Nanobody variants against Cmr5

The target is the bacterial CRISPR type III-B/RAMP module-associated protein Cmr5.

Target sequence: MANKTLEQEIAKFAYEKVKNSSENDKRNFKKLPALIITNGLIPTLAYYKEERNIYEAISDWLKNKKLIEGDALNYLLNSHSETLRRATLEVLKLSEYLKRFSEIEGE

Starting nanobody, numbered sequentially rather than by an antibody scheme: QVQLQESGGGLVQAGGSLRLSCAASGHTFEDYIMGWFRQAPGKEREFVGAIVSALGPTSYADSVKDRFTISRDNAKNTVYLEMNNLKPEDTAVYYCAATDIANIRFSNPGAIEYWGQGTQVTVSS

This is the structural model for those sequences.
């Protein structure tokens, strides 16, 4: 089979994260797009810093996209605005899939 | 410089529907997150909803969730607000808003870079 489409890549990643997630994780995933839209990516990462599974889902995706190295919050705090713009867009795209799959899997 | 112009407001009976439009000019639309706020008499301007791209994601205030839908058409540089099952408490001036994706913070109207002039929506009982 040829390479997966970009949409298939995001969907598969999100599905795997949700499939193995707790009810608490699913609540966090459902809130993610709204929290980023209302507060921004950096405050959202800080808010979830101690929520291992959602923090790692965001971080793993950003590393997959080569937008961060090491700790996501620390990296993005020190990054240029263009990196932050791209990272925010990528996490917003992922967050819609995380939310939708959490609504399906949790019910 | 970005300019935003709302249209589509008016008087409607409770339970009715309206569609607002916001045309953007002067800058490329895809670098901005678009949204809607509203302001009732004597109240602060409050968040209604926002849309990141033509395919989403979207976010809505709880008071309008499942009744209002935001969409955008990047080819026309236009964002829409479809309002269904309108209630008297939806009466307000509705403002189109835009801000850079890197500076997104729709919880704070003071963080919004560009505002439209507003369009009046009046819902009678």
């Amino acid at each position: 089979m040829a390479n997966k489409t970009l949409e298939q890549e995001i969907a598969k990643f999100a599905y795997e994260k949700v499939k193995n997630s707790s009810e608490n994780d699913k609540r966090n995933f459902k809130k993610l797009p709204a929290l980023i839209i209302t507060n921004g990516l950096i405050p959202t990462l800080a808010y979830y810093k101690e929520e291992r599974n959602i923090y790692e889902a965001i971080s793993d995706w950003l590393k997959n996209k080569k937008l961060i190295e090491g700790d996501a919050l620390n990296y993005l705090l020190n990054s240029h605005s263009e990196t932050l713009r791209r990272a925010t867009l990528e996490v917003l795209k992922l967050s819609e899939y995380l939310k939708r799959f959490s609504e399906i899997e949790g019910e | 410089q970005v300019q935003l112009q709302e249209s589509g407001g008016g008087l409607v009976q409770a339970g009715g529907s309206l569609r607002l439009s916001c045309a953007a000019s002067g800058h490329t639309f895809e670098d901005y997150i678009m949204g809607w706020f509203r302001q009732a008499p004597g109240k602060e301007r409050e968040f209604v909803g926002a849309i990141v791209s033509a395919l989403g994601p979207t976010s809505y205030a709880d008071s309008v969730k499942d009744r209002f839908t935001i969409s955008r058409d990047n080819a026309k540089n236009t964002v829409y607000l479809e309002m269904n099952n309108l209630k008297p408490e939806d009466t307000a001036v509705y403002y189109c808003a835009a801000t850079d994706i890197a500076n997104i913070r729709f919880s704070n109207p003071g963080a919004i870079e560009y505002w439209g002039q507003g369009t009046q929506v009046t819902v009678s009982s």

All structures and binding changes here are computed from modelled interfaces, not measured.

1. Problem: How does the starting nanobody respond to p.Ser59Leu/p.Ile104Pro/p.Ser107Thr? Solution: Predicted binding is improved, and this variant becomes the running best. In CDR2, Leu59 covers target Ala34 and Ile37 as serine did, but with a larger nonpolar surface. In CDR3, Pro104 keeps target Ile37 and adds Gly40, and its ring may stiffen the loop. Thr107 gives up serine's hydrogen bonds to target Thr38 and Asn39, so the gain comes despite lost polar contacts. No single mutation can take the credit.

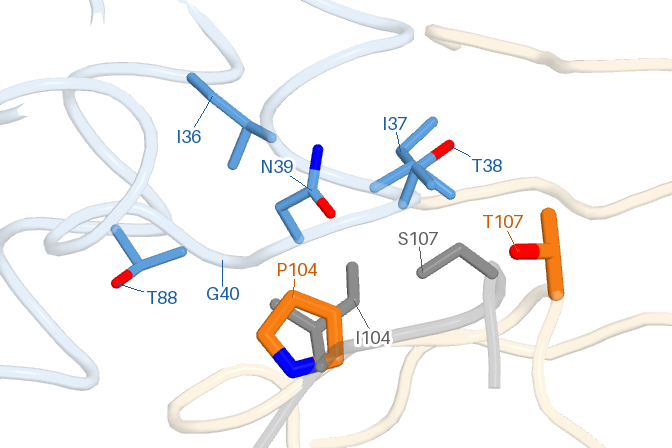
p.Ile104Pro/p.Ser107Thr beside target Ile37, Thr38, Asn39 and Gly40, with old side chains gray, new ones orange and target residues blue. Dashes in these pictures mark polar contacts in a single prediction; only those that persist from model to model count as bonds in the text.

2. Problem: What does p.Leu59Trp/p.Pro104Leu/p.Thr107Asn do to the running best? Solution: It brings a large predicted loss. The old residues lie along target Ala34, Ile37, Thr38 and Gly40, but the variant cannot be placed reliably, so its contacts are unknown. Crowding by tryptophan and a looser loop without proline are both possible causes.

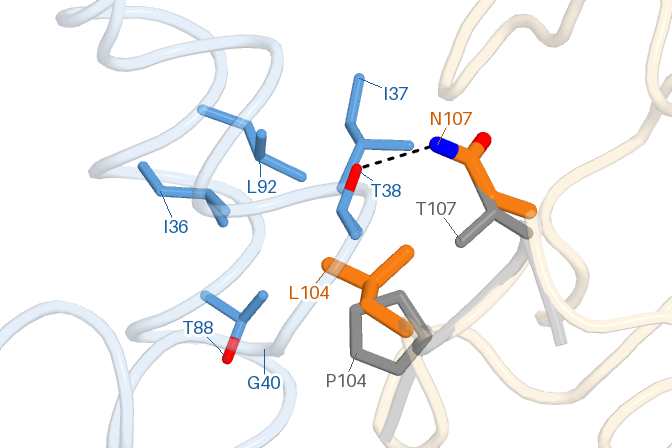
p.Pro104Leu/p.Thr107Asn with target Ile37, Thr38 and Gly40.

3. Problem: How does p.Ala54Gly/p.Leu59Ser, entirely within CDR2, compare? Solution: It comes out far behind in the prediction. Position 54 makes no lasting target contact either way. Ser59 still meets target Ala34 and Ile37, while the nanobody's Pro104 and Arg105 lose their hold on Ile37. Serine probably buries this nonpolar patch less well than leucine, though extra flexibility from glycine could also matter.

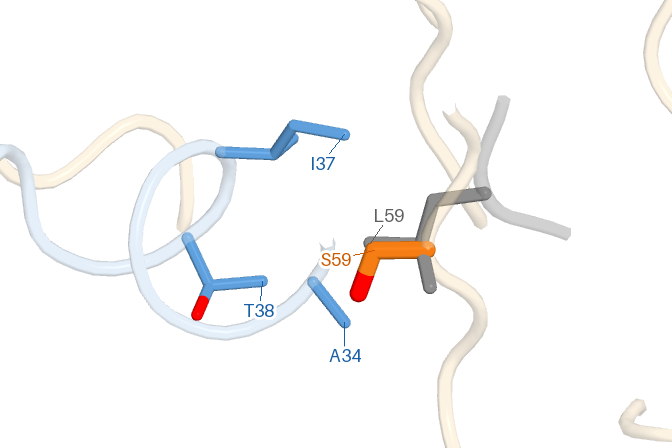
p.Leu59Ser with target Ala34, Ile37 and Thr38.

4. Problem: What follows from p.Pro104Asp alone? Solution: Predicted binding is sharply reduced, and no dependable docked arrangement emerges. Proline rests against target Ile37 and Gly40, neither of which offers a countercharge. Aspartate likely pays for shedding water there, and it also removes proline's restraint on the backbone.

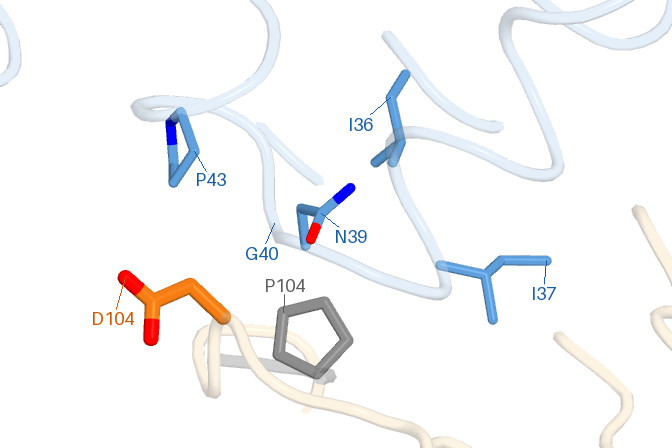
p.Pro104Asp with target Ile37, Asn39 and Gly40.

5. Problem: What is the effect of p.Ile101Phe in CDR3? Solution: Predicted binding is essentially unchanged, and the running best stays. Phenylalanine keeps isoleucine's contacts with target Arg85, Leu89 and Leu92 and adds Thr88. The nanobody's Leu55 gains a backbone hydrogen bond to target Arg100, but Pro104 leaves target Ile37. This helical surface seems to accept a larger hydrophobic group without rewarding it.

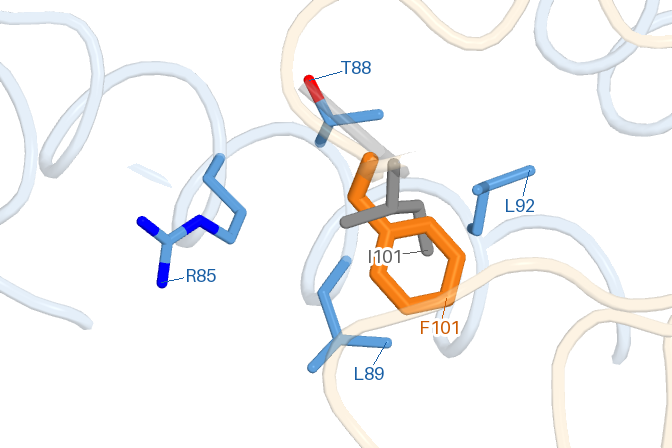
p.Ile101Phe with target Arg85, Thr88, Leu89 and Leu92.

6. Problem: Where does p.Ala102Ser/p.Arg105Asn, both in CDR3, stand? Solution: The variant is predicted to bind much worse. Ser102 lies against target Arg85 as alanine did. Arg105 touches target Asn39 and makes a backbone hydrogen bond with Ile37, whereas Asn105 bonds to the Thr38 backbone instead. A shifted loop or a poorly satisfied serine hydroxyl might be responsible, but the two cannot be separated.

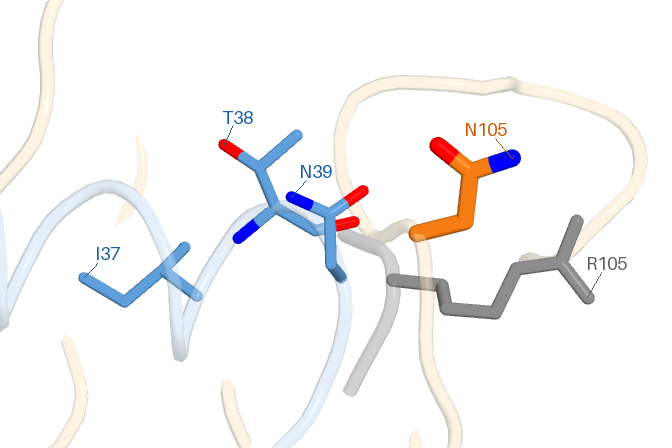
p.Arg105Asn with target Ile37, Thr38 and Asn39.

7. Problem: How does p.Ile101Val/p.Pro104Gln fare? Solution: A large predicted loss results. The shorter Val101 touches target Thr88 but no longer reaches Leu92. Gln104 leaves target Ile37 and hydrogen-bonds to the backbone of Gly40 and Leu41, while the nanobody's Asp31 gains a salt bridge with target Arg85. These polar links apparently cannot make up for the lost nonpolar contact and proline ring.

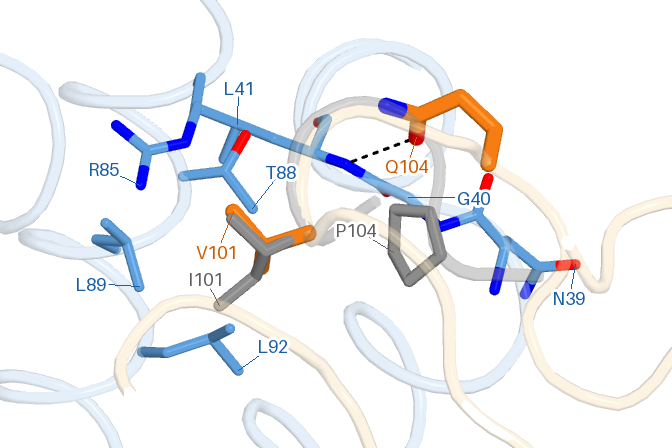
p.Ile101Val/p.Pro104Gln with target Gly40, Leu41, Arg85, Leu89 and Leu92.

8. Problem: What happens with p.Pro57Ile in CDR2? Solution: It comes out ahead in the prediction and is carried forward as the running best. Proline touches target Pro33, Ile37 and Leu92, whereas isoleucine lies against Leu92 and Glu96. The nanobody's nearby Leu55 now settles onto target Leu89, Leu92 and Lys93. This mutation alone accounts for the gain, plausibly by letting CDR2 spread its hydrophobic side chains along the helix.

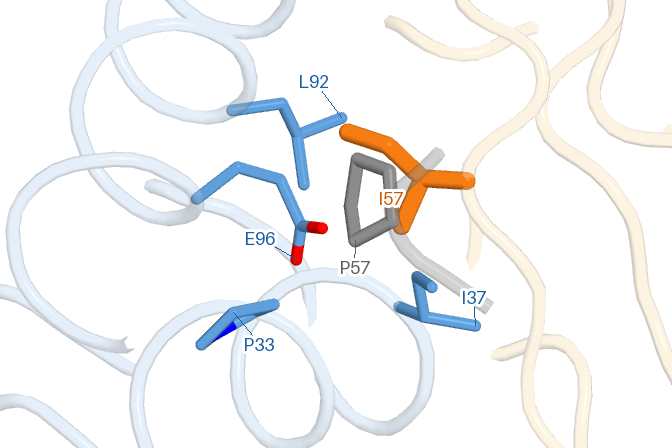
p.Pro57Ile with target Pro33, Ile37, Leu92 and Glu96.

9. Problem: How does the running best take p.Ile33Thr/p.Ile101Phe? Solution: Predicted binding falls steeply. In CDR1, Ile33 touches target Ile37, a contact the smaller, more polar threonine does not sustain. Phe101 misses target Leu92, and the backbone hydrogen bond from the nanobody's Phe106 to target Ile37 disappears. Phenylalanine was neutral in variant 5, which casts suspicion on Thr33, although CDR2 has changed since then.

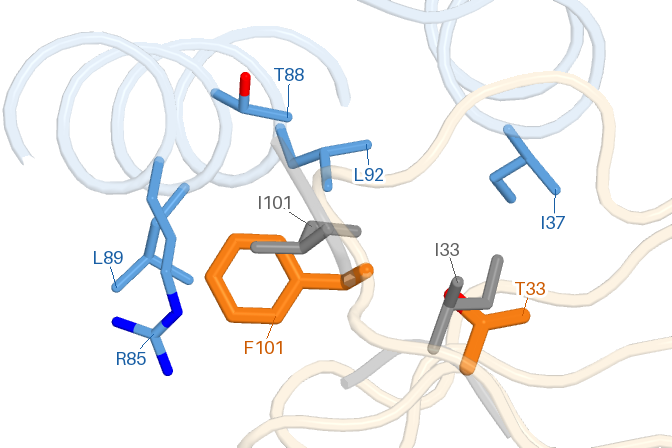
p.Ile33Thr/p.Ile101Phe with target Ile37, Arg85, Leu89 and Leu92.

10. Problem: What about p.Leu59Thr/p.Ile101Phe? Solution: This pair finishes far behind in the prediction. Thr59 retains target Ala34 and Ile37 but offers them less nonpolar surface. Phe101 again misses target Leu92, and the backbone bond from the nanobody's Phe106 moves from target Ile37 to Thr38. Threonine may cover its patch poorly, or phenylalanine may fit less well now that position 57 is isoleucine.

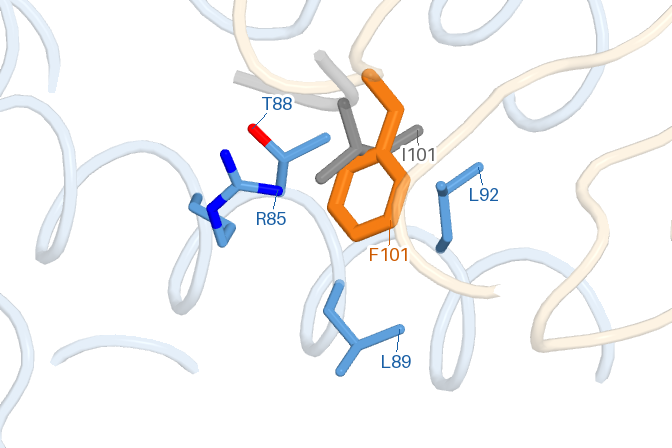
p.Ile101Phe with target Arg85, Thr88, Leu89 and Leu92.

11. Problem: What comes of p.Asn103Phe/p.Thr107Ala in CDR3? Solution: There is a predicted gain, and both mutations enter the running best. Asn103 has no persistent partner, whereas phenylalanine reaches target Leu84, a natural match for a hydrophobic ring. Thr107 leans on target Thr38, while Ala107 forms a backbone hydrogen bond with it, perhaps because a small side chain allows a closer approach. Either change could outweigh the loss of the bond between the nanobody's Phe106 and target Ile37.

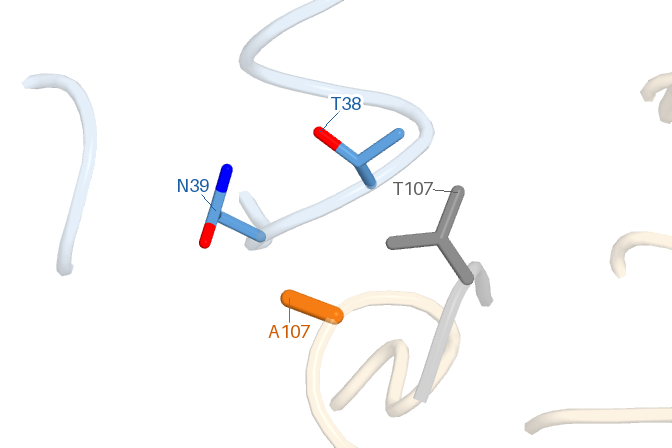
p.Thr107Ala with target Thr38 and Asn39.

12. Problem: How is binding affected by p.Ile101Arg/p.Ala102Gly/p.Pro104Val? Solution: It is greatly reduced in the prediction, and the complex is too uncertain to read. The old residues span target Leu84 to Leu92, plus Asn39 and Gly40. Arginine would put positive charge near target Arg85 and among leucines, while glycine and the removal of proline could slacken CDR3.

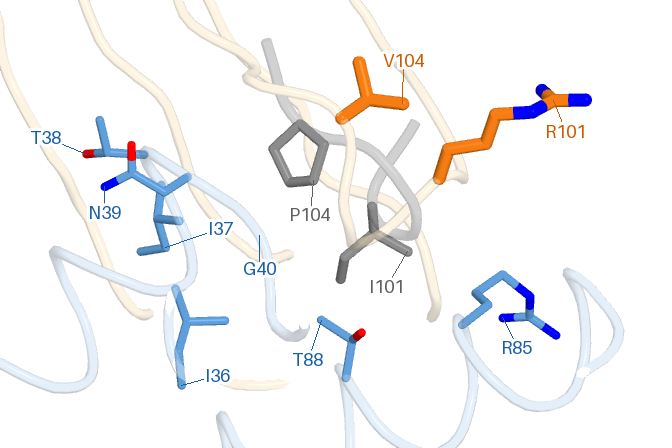
p.Ile101Arg/p.Pro104Val with target Asn39, Gly40, Arg85 and Thr88.

13. Problem: How does p.Leu55Tyr/p.Pro104Gln compare? Solution: It is predicted to bind far worse. Tyr55 keeps target Leu89 and Lys93 but loses Leu92. Gln104 leaves target Asn39 and hydrogen-bonds to Thr88 and the Leu41 backbone, while the nanobody's Ala102 and Phe103 lift off target Leu84. As in variant 7, new hydrogen bonds seem a poor trade for hydrophobic contact.

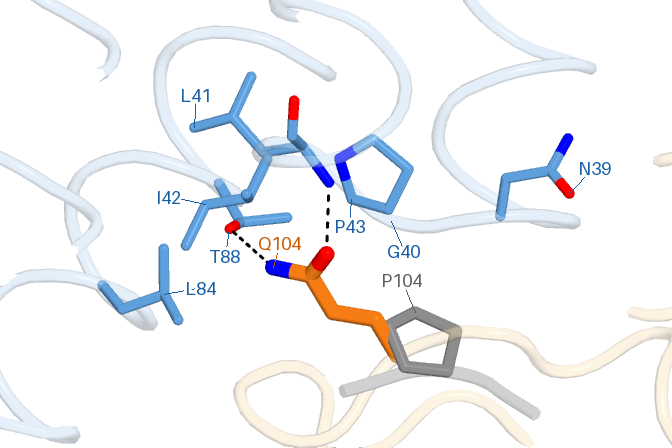
p.Pro104Gln with target Asn39, Gly40, Leu41, Leu84 and Thr88.

14. Problem: What does p.Leu59Gln/p.Ala102Thr/p.Ala107Leu yield? Solution: The result is a predicted loss. Gln59 and Thr102 keep their predecessors' target partners, Ala34 and Ile37 for the first and Leu84 and Arg85 for the second, but bring polar groups to them. Leu107 only grazes target Thr38 and Asn39 and lacks alanine's backbone hydrogen bond, suggesting that its bulk holds the loop away.

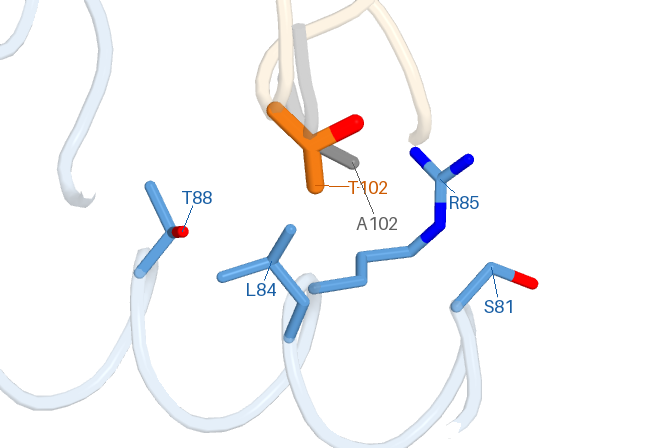
p.Ala102Thr with target Ser81, Leu84, Arg85 and Thr88.

15. Problem: Where does p.Ile101His/p.Phe106Thr land? Solution: It comes out behind in the prediction. Ile101 spans target Arg85, Thr88, Leu89 and Leu92, but the more polar histidine holds none of them. Phe106 only brushes target Ile37 and Thr38, and threonine finds no regular partner. The nanobody shifts, losing its contacts with target Leu84 and the salt bridge from its Asp100 to target Arg85. Ile101 may be an anchor, though Phe106 could also support the loop.

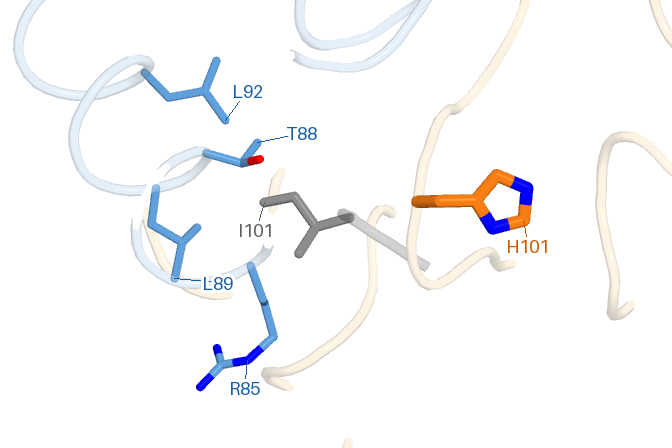
p.Ile101His with target Arg85, Thr88, Leu89 and Leu92.

16. Problem: What is the outcome of p.Pro104Leu/p.Arg105Glu? Solution: Predicted binding drops by a wide margin. Leu104 trades target Asn39 for Ile37 while keeping Gly40. Position 105 hardly meets the target with either charge, yet the nanobody's Ala102 and Phe103 both leave target Leu84. Proline may be needed to aim these neighbours, although the charge reversal could contribute.

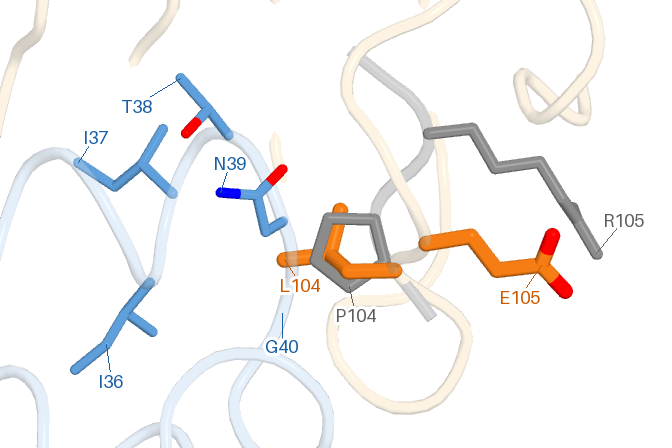
p.Pro104Leu/p.Arg105Glu with target Ile37, Thr38, Asn39 and Gly40.

17. Problem: How does p.Leu55Glu/p.Leu59Ile in CDR2 fare? Solution: The variant is predicted to bind worse. Glu55 stays beside target Lys93 without forming a salt bridge, and it gives up Leu89 and Leu92. Ile59 preserves the contacts with target Ala34 and Ile37. The lost hydrophobic cover at 55 is the likelier cause, but neither mutation is tested alone.

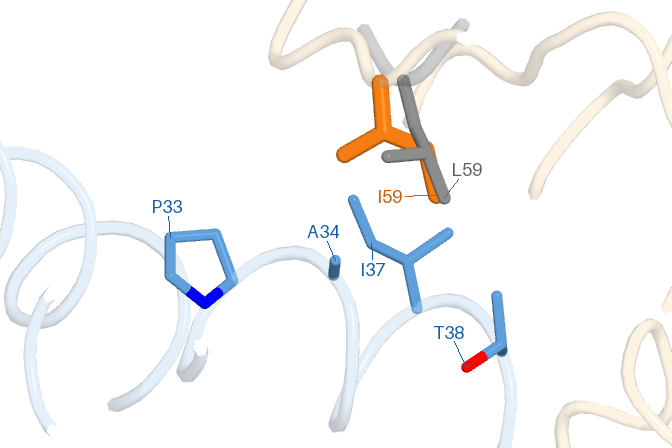
p.Leu59Ile with target Pro33, Ala34, Ile37 and Thr38.

The overall best is variant 11, which differs from the start by p.Pro57Ile/p.Ser59Leu/p.Asn103Phe/p.Ile104Pro/p.Ser107Ala. It is predicted to bind far better than the starting nanobody, and its interface is modelled with confidence.

Final sequence: QVQLQESGGGLVQAGGSLRLSCAASGHTFEDYIMGWFRQAPGKEREFVGAIVSALGITLYADSVKDRFTISRDNAKNTVYLEMNNLKPEDTAVYYCAATDIAFPRFANPGAIEYWGQGTQVTVSS

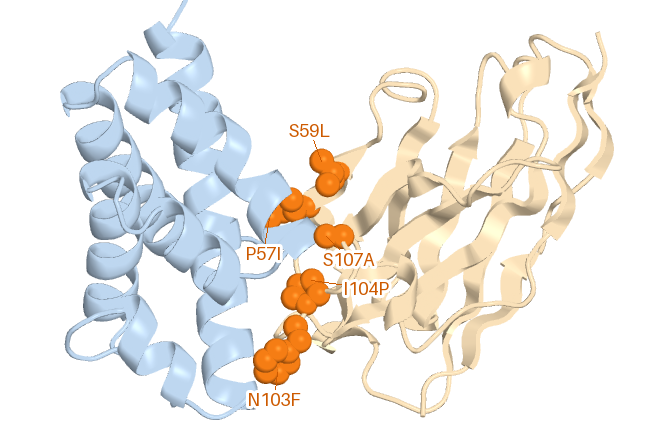
The final complex, with the target pale blue, the nanobody pale orange and side chains that differ from the start as orange spheres.

The predictions favor hydrophobic cover over two stretches of Cmr5. On the helix from target Leu84 to Glu96, the nanobody's Ile101, Leu55 and Ile57 converge on Leu92, and Phe103 and a small Ala102 meet Leu84. Its Asp100 supplies a salt bridge to target Arg85, though that position is never varied. On the stretch from target Ala34 to Gly40, the nanobody's aliphatic Ile33, Val52 and Leu59 surround Ile37, Pro104 fits against Asn39 and Gly40, and a small Ala107 bonds through its backbone to Thr38.

The predictions disfavor replacing Pro104, placing polar or charged side chains at nanobody positions 33, 55, 59, 101 or 102, and adding bulk at 59 or 107. Most of these warnings rest on combined mutations, so they are less certain than the isolated results for Ile57 and Asp104. Overall, the modelled interface rewards well-fitted nonpolar side chains and a preserved CDR3 shape more than extra hydrogen bonds.